# Changing a nanobody against a DUF6894 protein

The target is a DUF6894 domain-containing protein from Sphingomonadales, and the sequence here may be one domain of it. The site spans helices and a neighbouring strand, where aromatic and aliphatic side chains lie among charged ones.

Target sequence: MPHFYFHFENQGVQVKDEHGLQLPDAEAAWYQAVRSARDLIRAERTIGCGWSGQWVQIEDEGGVPVDRIPLEEIARYAGGV

Starting nanobody: EVQLQASGGGLVQAGGSLRLSCAASGRTKFRGAMAWFRQAPGKEREFVTAIFLVDGSTSYTDSVKGRFTISRDNAKNTVYLEMNSLKPEDTAVYYCATARYGFEDLIGRPDFYDYWGQGTQVTVSS

This is the structural model for those sequences.
Amino acid sequence: MPHFYFHFENQGVQVKDEHGLQLPDAEAAWYQAVRSARDLIRAERTIGCGWSGQWVQIEDEGGVPVDRIPLEEIARYAGGV
Amino acid sequence: EVQLQASGGGLVQAGGSLRLSCAASGRTKFRGAMAWFRQAPGKEREFVTAIFLVDGSTSYTDSVKGRFTISRDNAKNTVYLEMNSLKPEDTAVYYCATARYGFEDLIGRPDFYDYWGQGTQVTVSS
């Protein structure tokens, strides 16, 4: 099963995911990242939190870009409990 | 820009069947969910069914379970609603909608869908 890495990016500065996850394909990686991002945003409880300029960057095990998730957009869907 | 075109509606007698189509156009890859809602005269738009595009899993409102089936084609840009054992209470304008992100807890809410089709009239006579 392929490995995918989910790097966090804030204003162009990236924090690397050193562990990754085994997932069947790139669409599964995207779906996993979207759900995890929403859960993270819901759990943060940050006062006045803006997610502008923040992304999850998805790469395969060779470091090839696969997809990316804008956290500002996901945050719009995090209000429901 | 995404445009959704619903078709396949018509007049049918109770117990009959219809198949609705919802074709998406534009150059945007659809990844979240596609859904059918319906609106009878004088009523609010209600959730009927949805399909999650990542894995093909489905959700149905209770009143249509066992009678309606949502599906998608392999091209991923068209969904279908197969309606069997139709009842007069199924009479409504049927709308297809798409959400960029398919969240299970939100699929029943109209305000979380990004794009809507024009609708297709289904009329079931007794």

Nothing here is measured: both structures and outcomes come from computational prediction. Residues are numbered sequentially along each chain, not by an antibody scheme.

At the start, the binder's CDR3 loop rests Tyr101 and Phe103 against a target patch around Val34 and Tyr77, while its Glu104 and Asp105 pair with target arginines. Each variant is built on the current lead, initially this design, and its changes are kept only if it does better.

## D55F

Where does the D55F variant stand relative to the starting design?

Ahead, in predicted binding. Asp55 in CDR2 has no lasting contact, whereas phenylalanine lies against target Ala28 and Tyr31, plausibly burying more nonpolar surface. Binder Val54 also reaches target Trp30, though binder Asp114 loses its hydrogen bond to target Tyr77. This variant becomes the current lead.

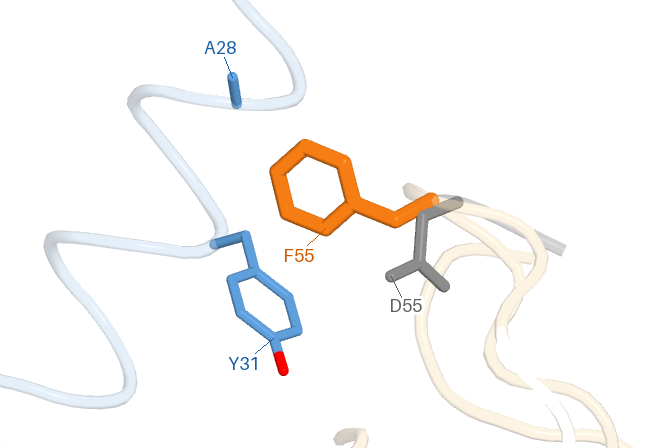
D55F beside target Ala28 and Tyr31, with the old side chain gray, the new one orange and target residues blue. In every panel, a dashed line is a polar contact in that particular model; the description keeps to bonds found in a majority of the models.

## R31H, F55M and D105S

Imagine the current lead with R31H, F55M and D105S. How would its affinity compare?

It is predicted to be far lower. The changes replace CDR1's Arg31, paired with target Glu27 and Asp67; Phe55, against target Ala28 and Tyr31; and Asp105, paired with target Arg38 and Arg42. The variant cannot be placed reliably, and no single change can be blamed.

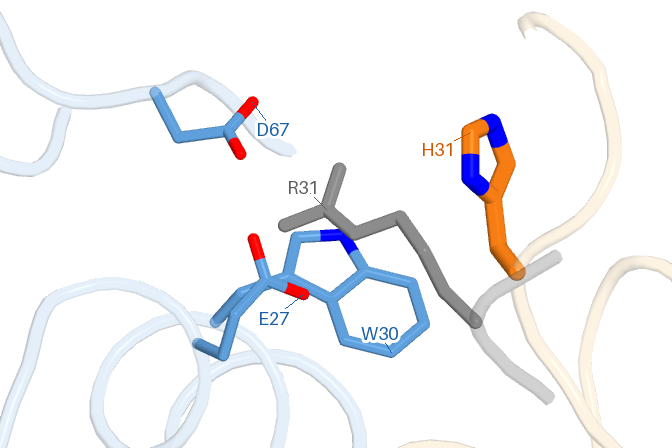
R31H overlaid on the earlier pose, with target Glu27, Trp30 and Asp67.

## G32A

What verdict does G32A earn?

Unfavourable; modelled binding goes down. In CDR1, alanine touches target Trp30 where glycine has no stable contact, and binder Phe30 gains target Glu27, Trp30 and Val66. However, binder Arg31 loses both salt bridges and its contact with target Trp30, a cost the new packing may not cover.

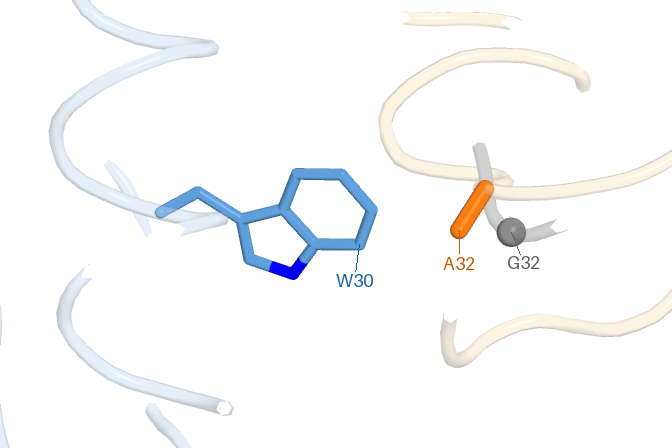
G32A beside target Trp30.

## V54I, F103Y and R109K

Is binding gained or reduced with V54I, F103Y and R109K?

Greatly reduced, by prediction. In the current lead, CDR2's Val54 meets target Glu27, Trp30 and Tyr31, while CDR3's Phe103 meets target Val34, Arg38 and Tyr77 and its Arg109 only grazes target Gly80. The variant has no dependable pose, and the three effects cannot be separated here.

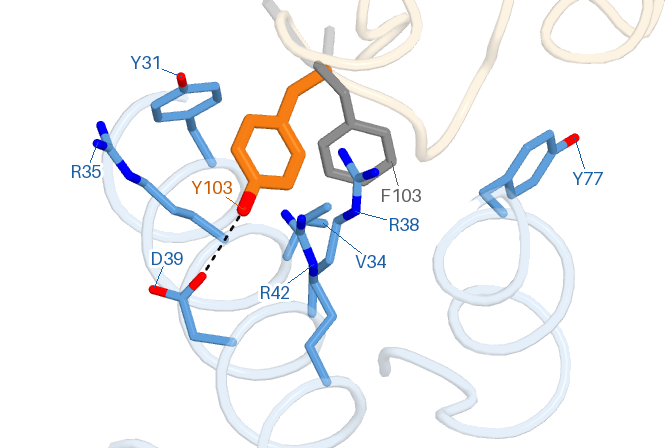
F103Y among target residues including Val34, Arg38 and Tyr77.

## D111E

Does D111E make a better or a worse binder?

Neither; computed binding stays comparable. Both acids at this CDR3 position lack a lasting target contact, so the extra methylene probably has little to affect. The current lead keeps Asp111.

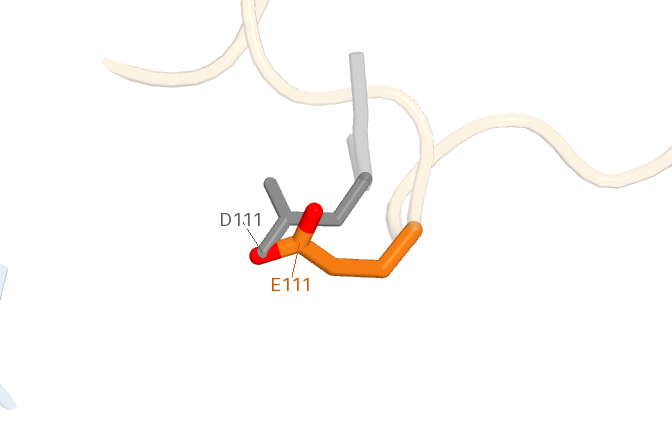
D111E, with no target residue near enough to draw.

## E104Y

Where does E104Y stand against the current lead?

Far behind in predicted binding. Binder Glu104 hydrogen-bonds to target Tyr31 and forms a salt bridge with target Arg35. Tyrosine keeps neither interaction and finds no steady replacement, suggesting that a bulky neutral ring is a poor substitute for this carboxylate.

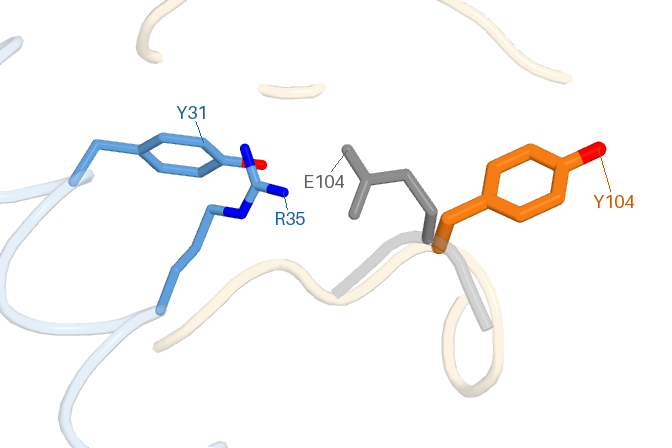
E104Y with target Tyr31 and Arg35.

## F103Y

Suppose the only change is F103Y. How would affinity compare?

It is expected to be much lower. Tyrosine adds just a hydroxyl to the ring that sits against target Val34, Arg38 and Tyr77, yet the binder's placement becomes uncertain. The site may lack room or a partner for that hydroxyl. This change could by itself account for the earlier result with V54I and R109K.

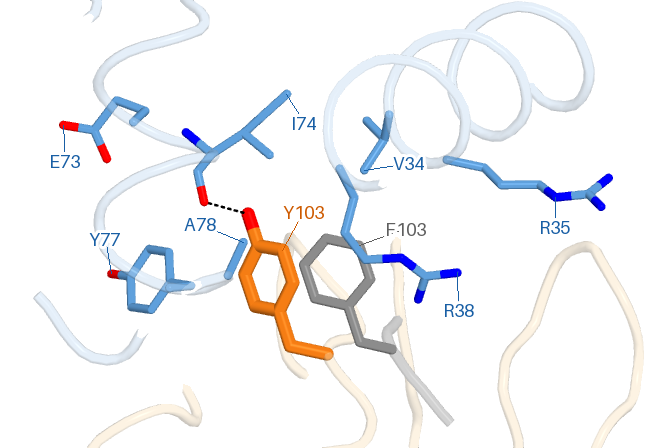
F103Y with nearby target residues including Val34, Arg38, Ile74 and Tyr77.

## F103L

What is the verdict on F103L?

Strongly unfavourable; predicted binding falls steeply. Leucine retains target Val34 and Arg38 and adds Arg35, but loses Tyr77, while binder Val54 loses target Trp30. New links from binder Glu104 to target Arg38 and binder Asp114 to target Tyr77 do not compensate. Hydrophobicity alone seems insufficient without the ring's reach and shape.

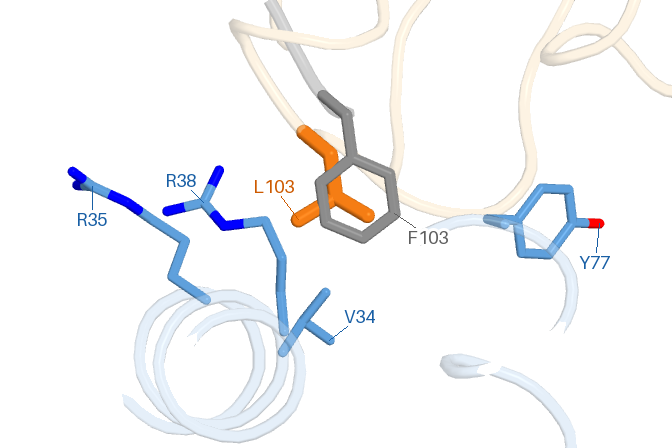
F103L with target Val34, Arg35, Arg38 and Tyr77.

## E104Q

Does E104Q raise or reduce binding?

It reduces modelled binding. Glutamine is about the size of glutamate but uncharged, and it holds neither target Tyr31 nor Arg35. Elsewhere, target Glu27 trades its salt bridge with binder Arg31 for one with framework Lys76. Together with E104Y, this suggests that position 104 needs its negative charge.

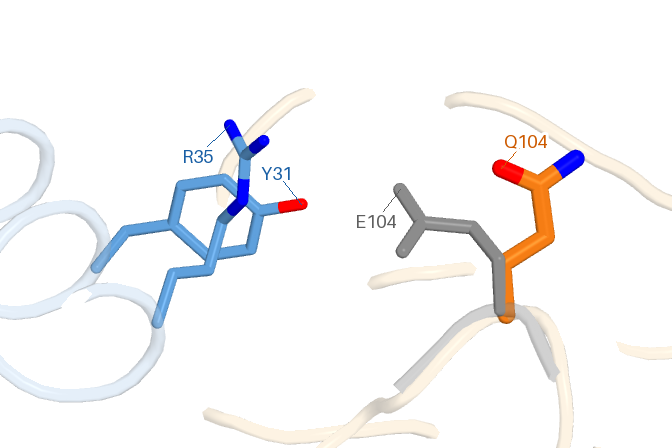
E104Q with target Tyr31 and Arg35.

## Y101I

Is the binder better or worse with Y101I?

Far worse, according to the prediction. Binder Tyr101 spans target Trp30, Val34, Glu73, Ile74 and Tyr77 and hydrogen-bonds to that glutamate. Isoleucine yields no trustworthy pose, perhaps because a short, branched side chain cannot cover so broad a patch.

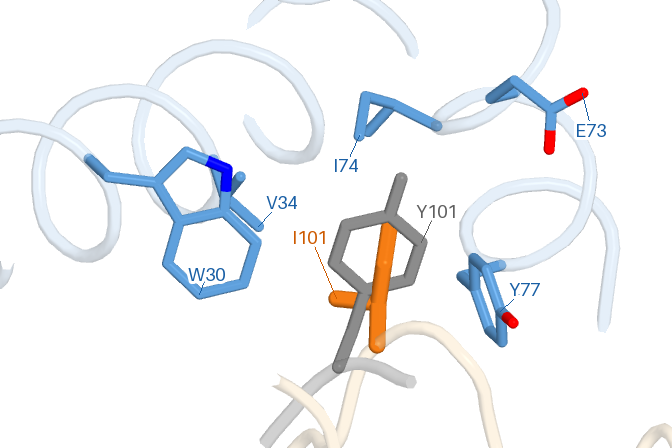
Y101I with target Trp30, Val34, Glu73, Ile74 and Tyr77.

## Y101E

How does Y101E place relative to the current lead?

Far behind in computed binding, with no settled pose. Glutamate removes the ring and would put a negative charge among nonpolar side chains and near target Glu73. Both effects are likely to be costly.

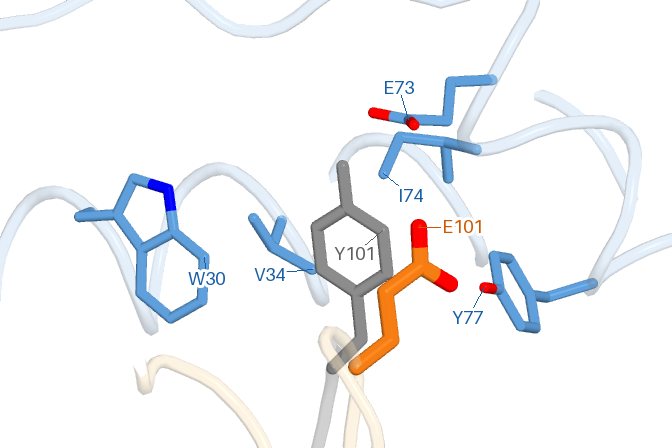
Y101E overlaid on the earlier pose, with target Trp30, Val34, Glu73, Ile74 and Tyr77.

## F103L, E104G and L106R

Picture a variant with F103L, E104G and L106R. What happens to affinity?

Predicted affinity drops sharply, and the pose is unreliable. F103L is already damaging alone, glycine removes the acid that pairs with target Arg35, and arginine replaces a CDR3 leucine lying against target Tyr77. Each change's share is unknown.

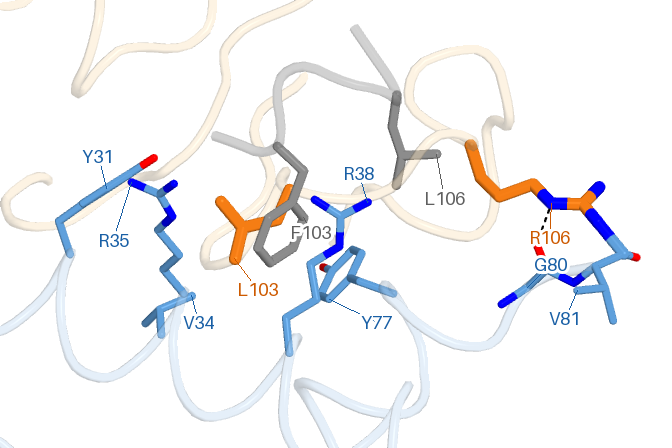
F103L and L106R with target residues including Val34, Arg35, Arg38 and Tyr77.

## G102T

How should G102T be judged?

Unfavourably; modelled binding declines. Gly102 in CDR3 only brushes target Tyr31 and Arg35, and threonine makes no persistent contact. The contacts do not explain this loss.

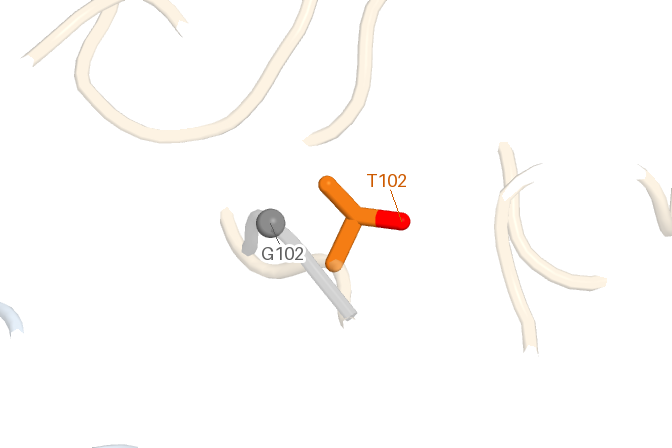
G102T, with no target residue close enough to show.

## Y101F

Is binding gained or lost with Y101F?

Some predicted binding is lost. Phenylalanine still meets target Trp30, Val34, Ile74 and Tyr77, but the hydrogen bond and packing with target Glu73 disappear, as does binder Arg100's packing there. The decline is milder than with isoleucine or glutamate, suggesting that the ring does much of the work and the hydroxyl adds to it.

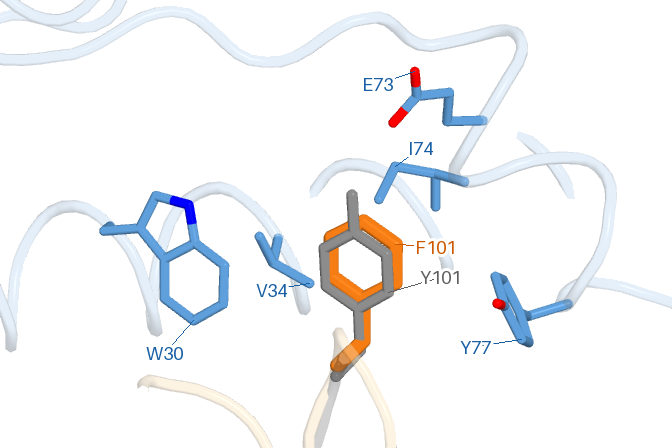
Y101F with target Trp30, Val34, Glu73, Ile74 and Tyr77.

## F103D

Does F103D give a stronger or a weaker binder?

A much weaker one, by prediction, with no reliable placement. Although target Arg35 and Arg38 are nearby, a small acid probably cannot replace the ring's packing against target Val34, Arg38 and Tyr77.

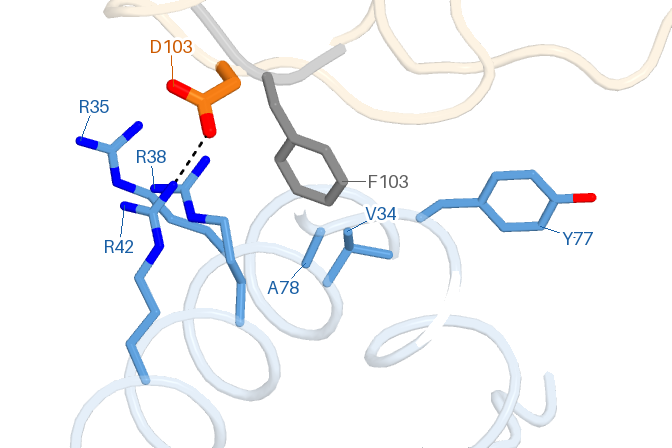
F103D with target residues including Val34, Arg35, Arg38 and Tyr77.

## Y101R

Where does Y101R stand beside the current lead?

Far behind in expected binding. Arginine could in principle pair with target Glu73, but no convincing pose emerges. A flexible, charged chain seems ill suited to the largely nonpolar patch that tyrosine covers.

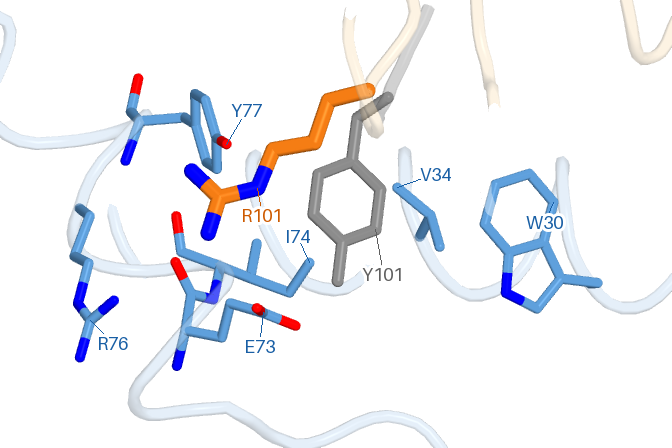
Y101R overlaid on the earlier pose, with target residues including Trp30, Glu73 and Tyr77.

## F30P, G32A and G102L

Imagine F30P, G32A and G102L together. How would affinity compare?

It is predicted to be higher. In CDR1, Phe30 has no lasting contact, whereas proline rests against target Glu27 and Trp30. Binder Ala32 only grazes target Trp30, and binder Leu102, like the glycine before it, hardly reaches target Arg35.

The surrounding contacts shift too. Binder Arg31 gives up target Glu27, Trp30 and Asp67, while binder Arg27 and Lys76 form salt bridges with target Glu27 and binder Arg100 meets target Trp30. G32A is unfavourable alone, so its effect may depend on its neighbours or be outweighed by them. Credit belongs to the combination, and all three changes enter the current lead.

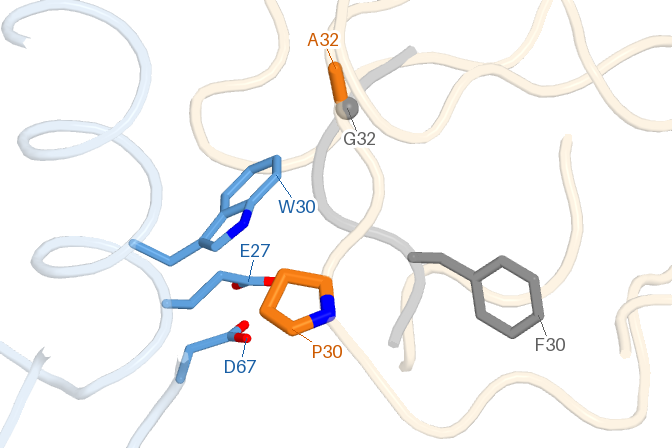
F30P and G32A, with the old binder overlaid on the new pose beside target Glu27, Trp30 and Asp67.

## P30L

What verdict does P30L receive?

Favourable; computed binding goes up. Leucine keeps proline's contacts with target Glu27 and Trp30 and extends to target Asp67. That wider packing may outweigh three losses: the salt bridges from binder Arg27 to target Glu27 and binder Lys29 to target Asp67, and binder Arg100's contact with target Trp30. Leu30 joins the current lead.

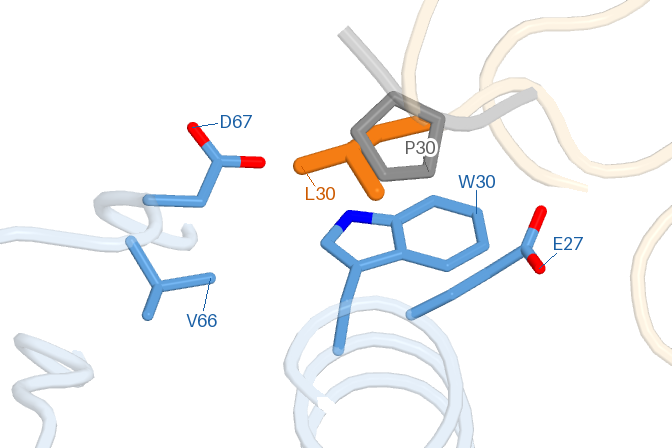
P30L with target Glu27, Trp30, Val66 and Asp67.

## F103Q

Is binding gained or reduced with F103Q?

Greatly reduced in the prediction. Binder Phe103 now lies against target Val34, Arg35, Arg38 and Tyr77, and glutamine leaves the pose uncertain. A polar amide presumably cannot supply the same flat, nonpolar face, and Phe103 stays.

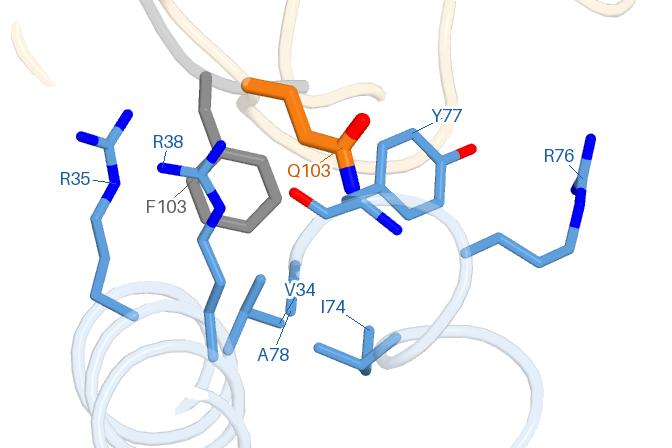
F103Q overlaid on the earlier pose, with target residues including Val34, Arg35, Arg38 and Tyr77.

## The design with F30L, G32A, D55F and G102L

The best design overall carries these four changes and is predicted to bind far better than the start, with a confidently modelled interface.

Final sequence: EVQLQASGGGLVQAGGSLRLSCAASGRTKLRAAMAWFRQAPGKEREFVTAIFLVFGSTSYTDSVKGRFTISRDNAKNTVYLEMNSLKPEDTAVYYCATARYLFEDLIGRPDFYDYWGQGTQVTVSS

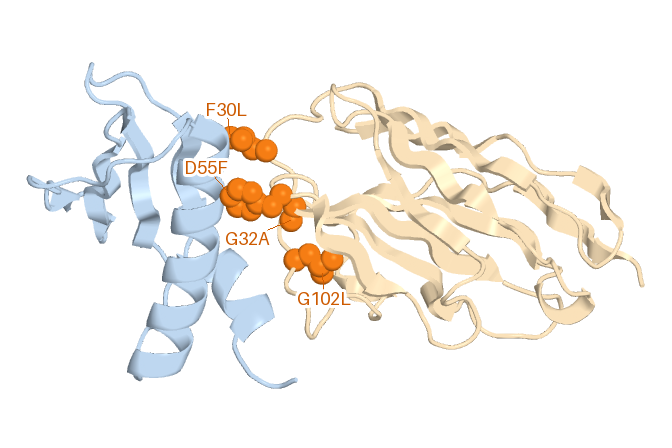
The whole final complex, with the target pale blue, the binder pale orange and side chains that differ from the start as orange spheres.

## What does this target want from a binder?

The predictions favour two particular aromatics in CDR3: tyrosine at 101, across target Trp30, Val34, Glu73, Ile74 and Tyr77, and phenylalanine at 103, against target Val34, Arg35, Arg38 and Tyr77. Beside them, they favour glutamate at 104 for target Arg35. The best design also pairs binder Asp105 with target Arg38 and Arg42, binder Arg100 with target Asp67 and framework Lys76 with target Glu27, while binder Leu106 and Phe112 cover target Tyr77, though none of these is tested alone.

Predicted gains come with added nonpolar packing outside that core: binder Phe55 on target Tyr31, and binder Leu30 on target Glu27, Trp30 and Asp67. Binder Ala32 and Leu102 are supported only in combination. The predictions argue against neutralising position 104 and against aliphatic, polar or charged replacements for the two central rings. Even exchanging tyrosine and phenylalanine at either position lowers modelled binding.